Engineer: The target is a bacterial PTS EIIB type-4 domain-containing protein, and the binder is an 88-residue minibinder.

Target sequence: MITITRIDERLIHGQVAFAWTTAYKVDVVMVVDNEVSKDDFQKSLLEMACPAGLKCLVVDDEKAVKFLERNENKRFFIVVKEPGVLVKMMNNGVAFDSINVGGIYFKEGRRQLSKTVYVDDAMIEDFKKLDANGVALDIRTTPSDSSEDLMKLI

Starting binder: GRPIRISVVPRVPPTRRQEREIRGIKRLILSFEGFPLSYPRGRVRELNRLLRDRRLVVDIDSDGNVTISPVASAEEAARLAREAAARQ

In silico complex, binder last:
């Protein structure tokens, strides 16, 4: 089952990952990224950034769907860099209840929605697809921060 | 947590591939900023096992000073990693 789904362009960084995995009980941290999953060095560094005592997986979107189907009794923390990966997973039958939008950082051409969230038009279309399927979009950096509804800002 | 200070201390000039790898290592180490130093120091042996064949070695001292060193061989990387571990 999916306990947490988070968008963060930094993927796993220890203080934020620690806060979320302390607030919610999970068995597996699963990073879903179609480029990083092919780079053994980057995978190894991400696995080291994972909180101690948790299983850490770095996989592409197709493997992520299979892992969720095969391990329904495990509690997953899903981490992705961008919403497009989550749209692909949803189109392949993954049900998301809510998504934490934790960090999408400044690049030229992005519109700022919050202190830590900058989006382009492609991401806005992805968020609209998720919203249209009943997925809540929750902007906050840590579990103790106040939630902000992303759809009210776009 | 204590501030982490990262220095690149080459024993040989880094390759372009090693320069990219060093940037990733810096990001990993900085991701532990704010934790007690025992946390990143407890992971340094595993990191150095990964880095051996890449001819890189990391040392993190008790004051938060981190050195990342390109070296001449995997054997030198392993030796320096063992020396760093012995100082823990």

Where do they meet?

Analyst: At a hydrophobic helical face formed by target F41, L45, M48 and A49, and a neighboring stretch from H13 to Q15. Binder helices 1 and 2 cover the face, while the end of helix 1 and the following loop meet the stretch. All structures and outcomes here are predictions, unsupported by experiment.

Engineer: What happens with binder mutations S31->Q, G34->Y, F35->S and Y39->W?

Analyst: The design ranks lower, so the start remains the parent, the design we build on. Q31 adds a hydrogen bond to the backbone of target R10 and contact with I12. In the loop, however, Y34 trades a backbone hydrogen bond to target Q15 for packing, and S35 loses phenylalanine's contacts with target G14, Q15 and F18. W39 stays off the interface. The loop's losses may outweigh the gains.

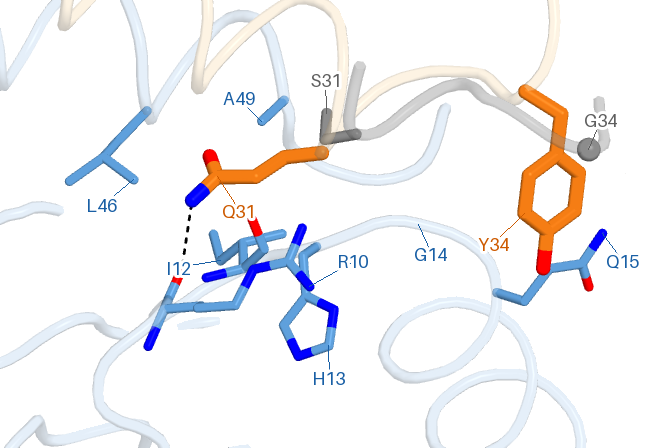
S31->Q and G34->Y near target R10 and I12 to Q15, with old side chains gray, new ones orange and target residues blue. Throughout, dashed lines are the polar contacts of just the one model drawn; the description keeps to bonds found in a majority of the models.

Engineer: How about E21->L, G24->Y, F35->N and R43->S?

Analyst: That is predicted to be severely damaging. The model cannot place the binder reliably, so the new contacts are unknown. Polar asparagine removes the ring lying against target G14, Q15 and F18, and tyrosine may crowd the space near target L45, but neither cause is isolated.

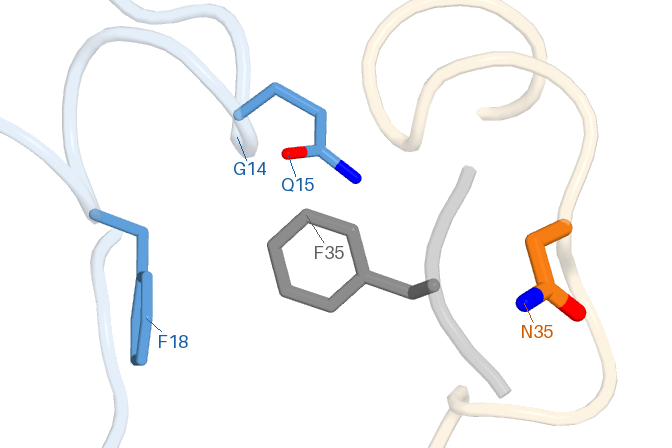
F35->N laid onto the parent's pose, beside target G14, Q15 and F18.

Engineer: And E46->R alone?

Analyst: It ranks higher and becomes the parent. In binder helix 2, glutamate rests against target M48, whereas arginine only grazes it. The gain belongs to this mutation, which reverses a charge, but the contacts do not explain it.

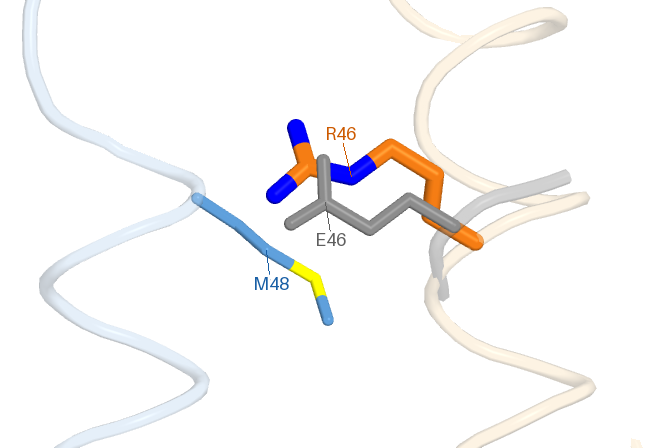
E46->R beside target M48.

Engineer: What do L28->I, G34->L, F35->L and R46->I do?

Analyst: They give a much poorer predicted binder, with no dependable placement. In the parent, L28 lies against target M48 and A49, while G34 and F35 meet target Q15. Isoleucine branches close to the backbone and may fit helix 1 less well, and the loop may need glycine's flexibility or phenylalanine's ring. The helpful R46 goes too.

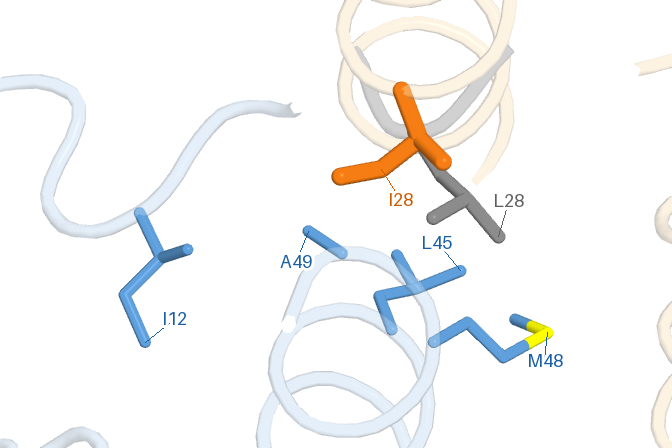
L28->I among target I12, L45, M48 and A49.

Engineer: What about R11->G, R20->Y, L28->F and A74->P?

Analyst: The set is predicted to be advantageous, and all four carry forward. On helix 1, Y20 reaches target D39 and Q42, where arginine has no lasting contact. F28 keeps leucine's contacts with target M48 and A49 and adds L45. G11 and P74 are off the interface, so the two rings, covering more target surface, are the likeliest contributors.

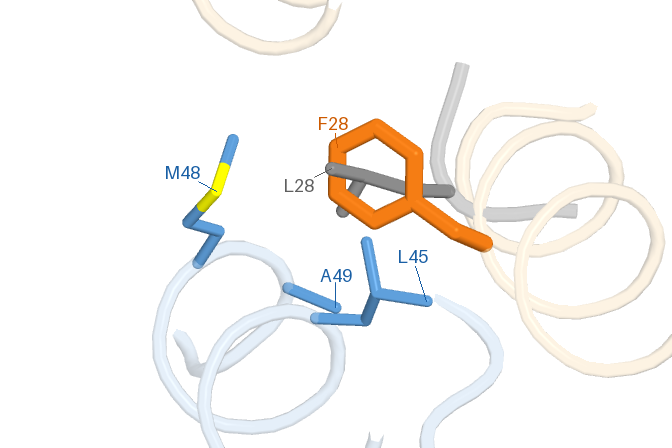
L28->F against target L45, M48 and A49.

Engineer: Suppose the mutations are G11->R, Y20->R, F28->L and R41->Q.

Analyst: That design is less likely to bind, by the model. Binder position 20 lets go of target D39 and Q42, and position 28 loses target L45. Binder positions 11 and 41 make no stable contact either way. This supports a role for the rings without separating them.

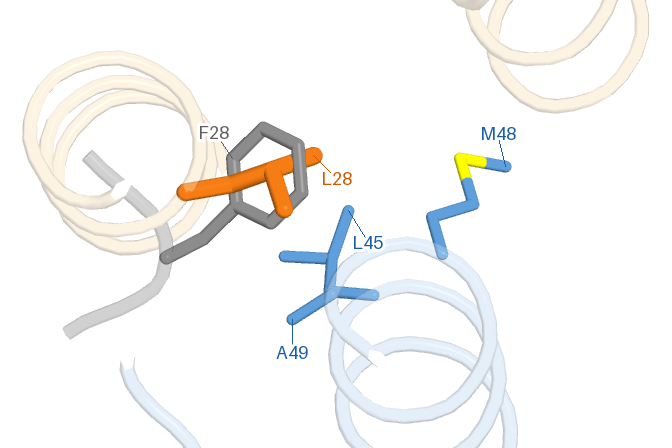
F28->L beside target L45, M48 and A49.

Engineer: And Y20->R and F28->L with E21->M and D63->E?

Analyst: It also ranks below the parent. The same ring contacts disappear, as do binder S31's backbone hydrogen bond with target G14 and binder R46's packing against target M48. M21 meets target F41 as glutamate does, and E63 is off the interface. G11 stays this time, which again points to the rings.

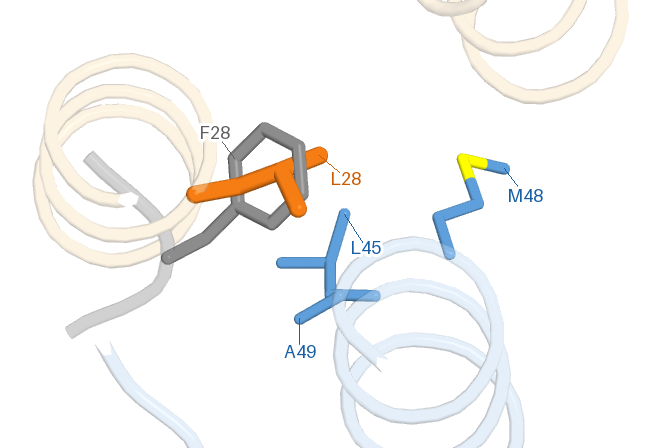
F28->L with target L45, M48 and A49.

Engineer: How do G24->L, P40->L, R43->I and G64->L fare?

Analyst: They make a better predicted binder, which becomes the parent. Glycine at binder position 24 only skims target Q42 and L45, while leucine settles against F41 and Q42, plausibly filling a gap and steadying helix 1. I43 gives up a hydrogen bond to the backbone of target M48. L40 and L64 make no lasting contact, though they could affect the fold. Binder F32 gains contact with target G14, S31 changes how it hydrogen-bonds to that residue, and Y20 loses its packing against target D39. L24 is an attractive explanation, but it is not isolated.

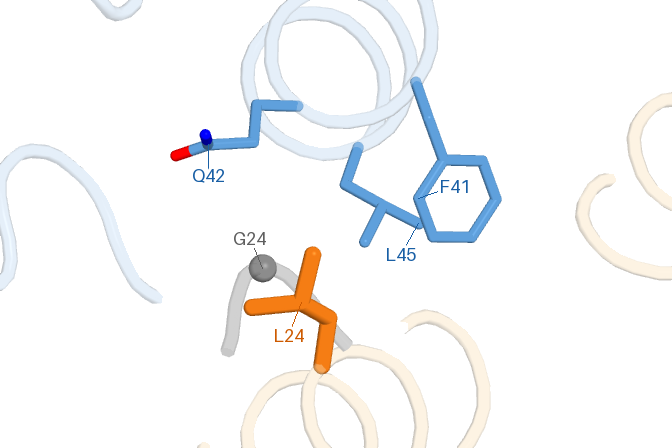
G24->L near target F41, Q42 and L45.

Engineer: What follows from E21->Y, F35->Y, I43->L and R54->K?

Analyst: They are predicted to be tolerated, and the parent stays. Y21 and K54 still lean on target F41, suggesting that different side chains can supply carbon surface there. Y35 replaces packing against target G14 and Q15 with a hydrogen bond to the G14 backbone. L43 loses a faint touch on target M48. Binder F32 gains target A49, while binder R17 loses its salt bridge to target D39.

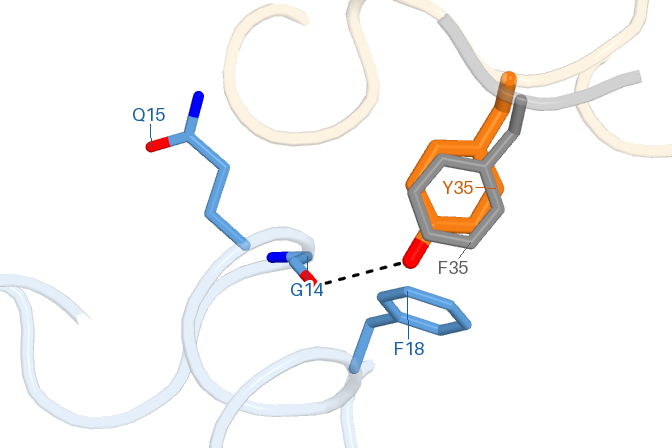
F35->Y beside target G14, Q15 and F18.

Engineer: And Y20->F, S31->A, E33->Y and R46->E?

Analyst: The design ranks about level and is not kept. F20 cannot make tyrosine's hydrogen bonds to target D39 and Q42, but still touches Q42. A31 loses the bond to target G14, yet both A31 and Y33 keep backbone hydrogen bonds to target Q15, which need no particular side chain. E46 still meets target M48, though binder L50 leaves it. The lost hydroxyls look dispensable, and arginine's earlier advantage may depend on context or be offset here.

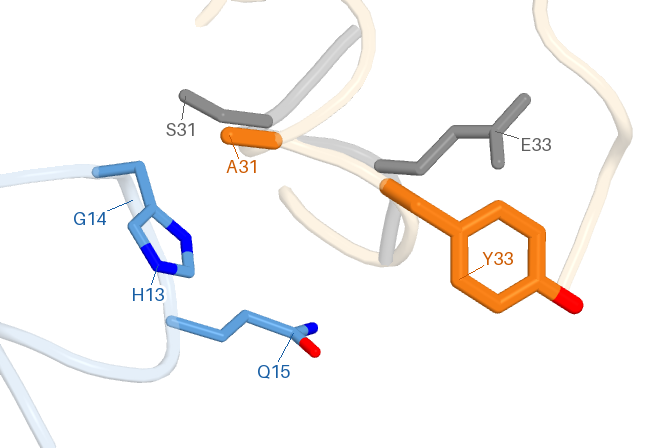
S31->A and E33->Y along target H13, G14 and Q15.

Engineer: What is the result of R17->Y, F28->V, F32->Y and R46->L?

Analyst: It ranks far lower. V28 reaches only target L45, giving up M48 and A49, and binder L50 also leaves M48. Y17 cannot form the salt bridge to target D39. Y32 and L46 keep their predecessors' contacts, and binder L24 gains target L45. Short valine probably covers the hydrophobic face poorly, although the other mutations may contribute.

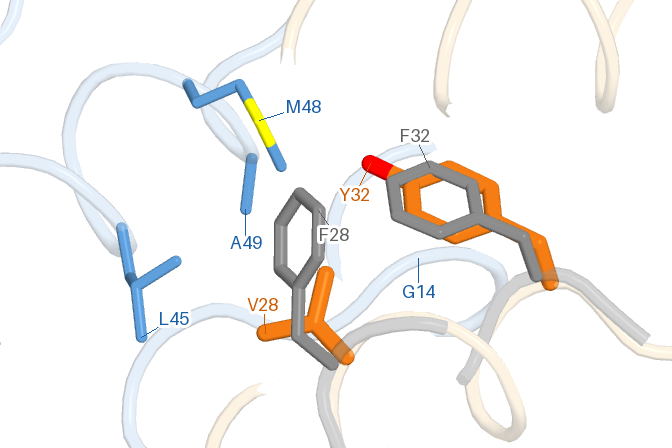
F28->V and F32->Y near target G14, L45, M48 and A49.

Engineer: How about R16->P, R17->Q, L50->N and E76->D?

Analyst: By the model, it is about as likely to bind, so the parent stands. Q17 loses the salt bridge to target D39, and N50, in helix 2, keeps target M48 but drops F41 and S44. P16 and D76 are off the interface. That bridge appears optional, so its loss alone is unlikely to explain the previous design's fall.

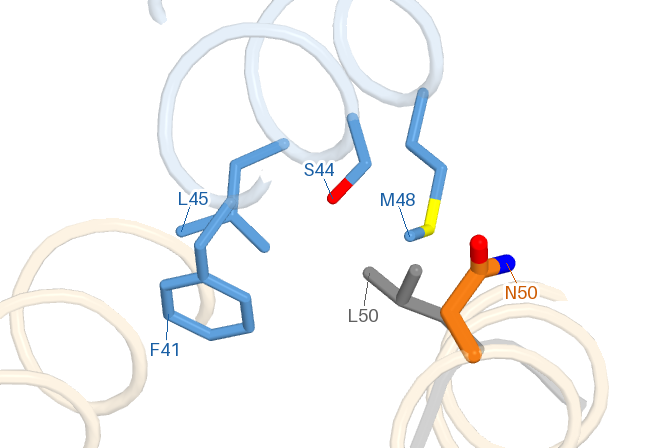
L50->N beside target F41, S44, L45 and M48.

Engineer: What do E21->A, F28->M, F32->Y and E33->G give?

Analyst: A poorer predicted binder. M28 holds target M48 and A49 but loses L45, which binder L24 picks up. A21, Y32 and G33 preserve their contacts, while binder R17 parts from target D39 and binder L50 from target M48. Flexible methionine may be a weak substitute for a broad ring. However, F32->Y accompanies both this mutation and F28->V, so it could share the blame.

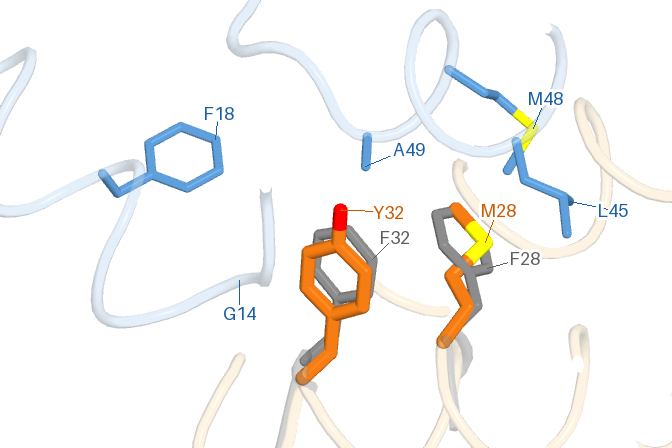
F28->M and F32->Y among target G14, F18, L45, M48 and A49.

Engineer: And D63->N by itself?

Analyst: It is predicted to be neutral and is not carried forward. Neither residue at this binder loop position engages the target, so its charge seems to matter little.

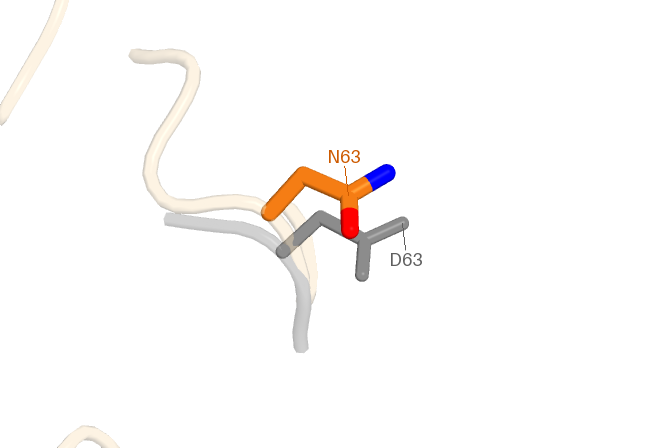
D63->N, with no target residue near enough to draw.

Engineer: What about K26->R, R27->E, S69->I and A78->D?

Analyst: The ranking hardly moves, and the parent is retained. Binder R27, in helix 1, sits near the similarly positive target R10. Glutamate should remove that repulsion, but it only brushes R10 and forms no salt bridge, perhaps explaining the lack of gain. The other three positions have no regular target partner.

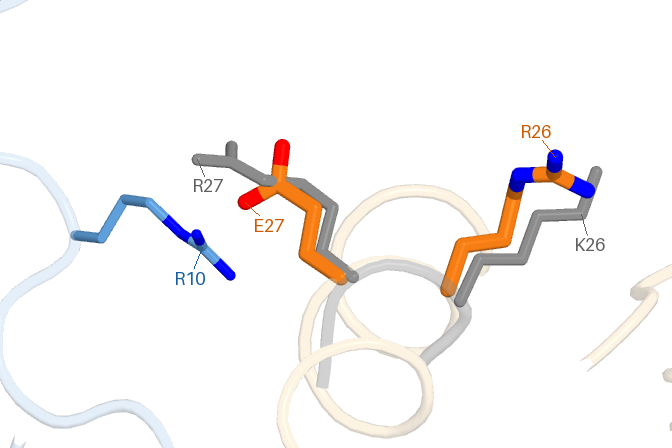
R27->E and K26->R near target R10.

Engineer: How does L50->N do alone?

Analyst: It is predicted to be tolerated, without replacing the parent. Asparagine again keeps target M48 and gives up F41 and S44. With no other mutation to compensate, this suggests that leucine's wider contact adds little, possibly because other binder residues already surround target F41.

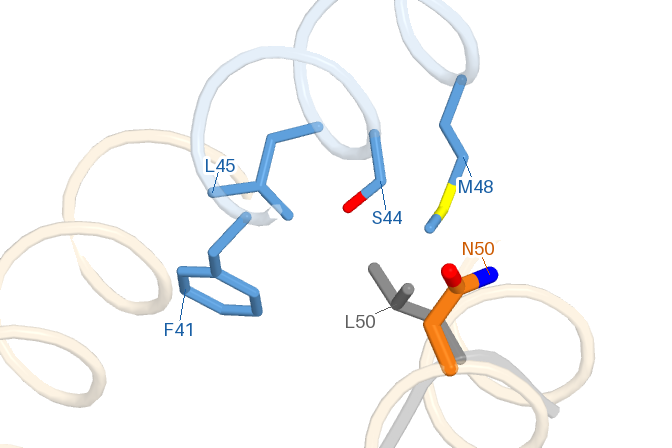
L50->N with target F41, S44, L45 and M48.

Engineer: And R2->L, R27->E, R55->V and A78->D?

Analyst: That ranks alongside the parent, which stays. E27 again makes only glancing contact with target R10, and the other positions remain off the interface. Even this sizable drop in the binder's positive charge has little predicted effect.

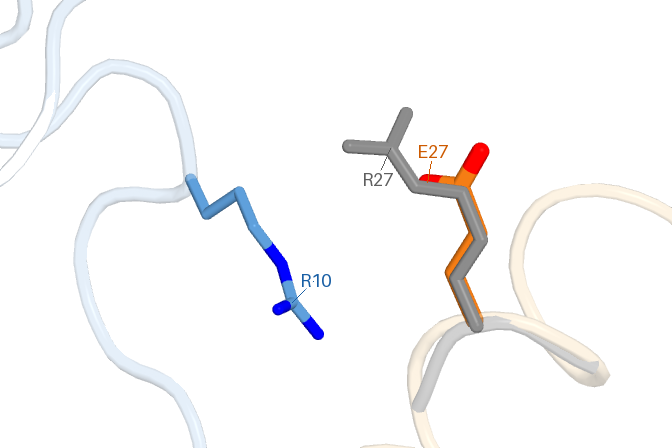
R27->E beside target R10.

Engineer: Which design is best overall?

Analyst: The one carrying E46->R, then R11->G, R20->Y, L28->F and A74->P, then G24->L, P40->L, R43->I and G64->L. It ranks far higher than the start, with a confidently predicted interface.

Its sequence is: GRPIRISVVPGVPPTRRQEYEIRLIKRFILSFEGFPLSYLRGIVRRLNRLLRDRRLVVDIDSDLNVTISPVASPEEAARLAREAAARQ

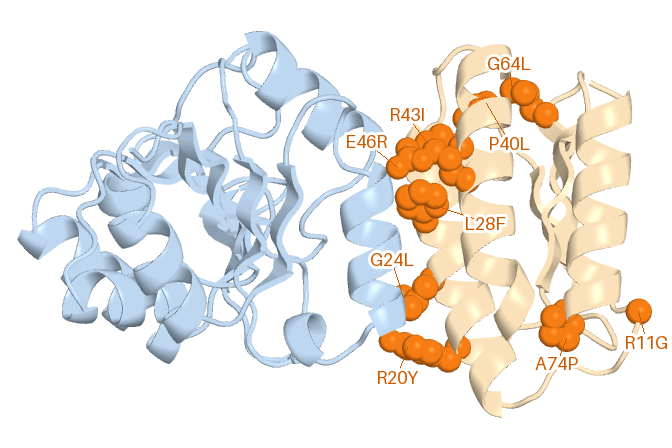
The whole final complex, with the target pale blue, the binder pale orange and side chains that differ from the start as orange spheres.

Engineer: What does this target want from a binder?

Analyst: The predictions favor broad hydrophobic coverage from binder helix 1: phenylalanine at 28 across target L45, M48 and A49, leucine at 24 against target F41 and Q42, and an aromatic ring at 20 beside target Q42. These arrive in groups of mutations, so their individual roles are inferred. Binder E21, I25, L51 and R54 complete the surroundings of target F41.

At target H13 to Q15, they favor backbone hydrogen bonds from binder positions 31 and 33, with a small residue at 31, glycine at 34 and phenylalanine or tyrosine at 35. Arginine at binder position 46 helps in one setting but is not essential.

They argue against giving up the ring at 28 or 35, since every design that does so ranks lower, and they leave F32->Y suspect. The salt bridge from binder position 17, the charge at 27 and the leucine at 50 appear open to change.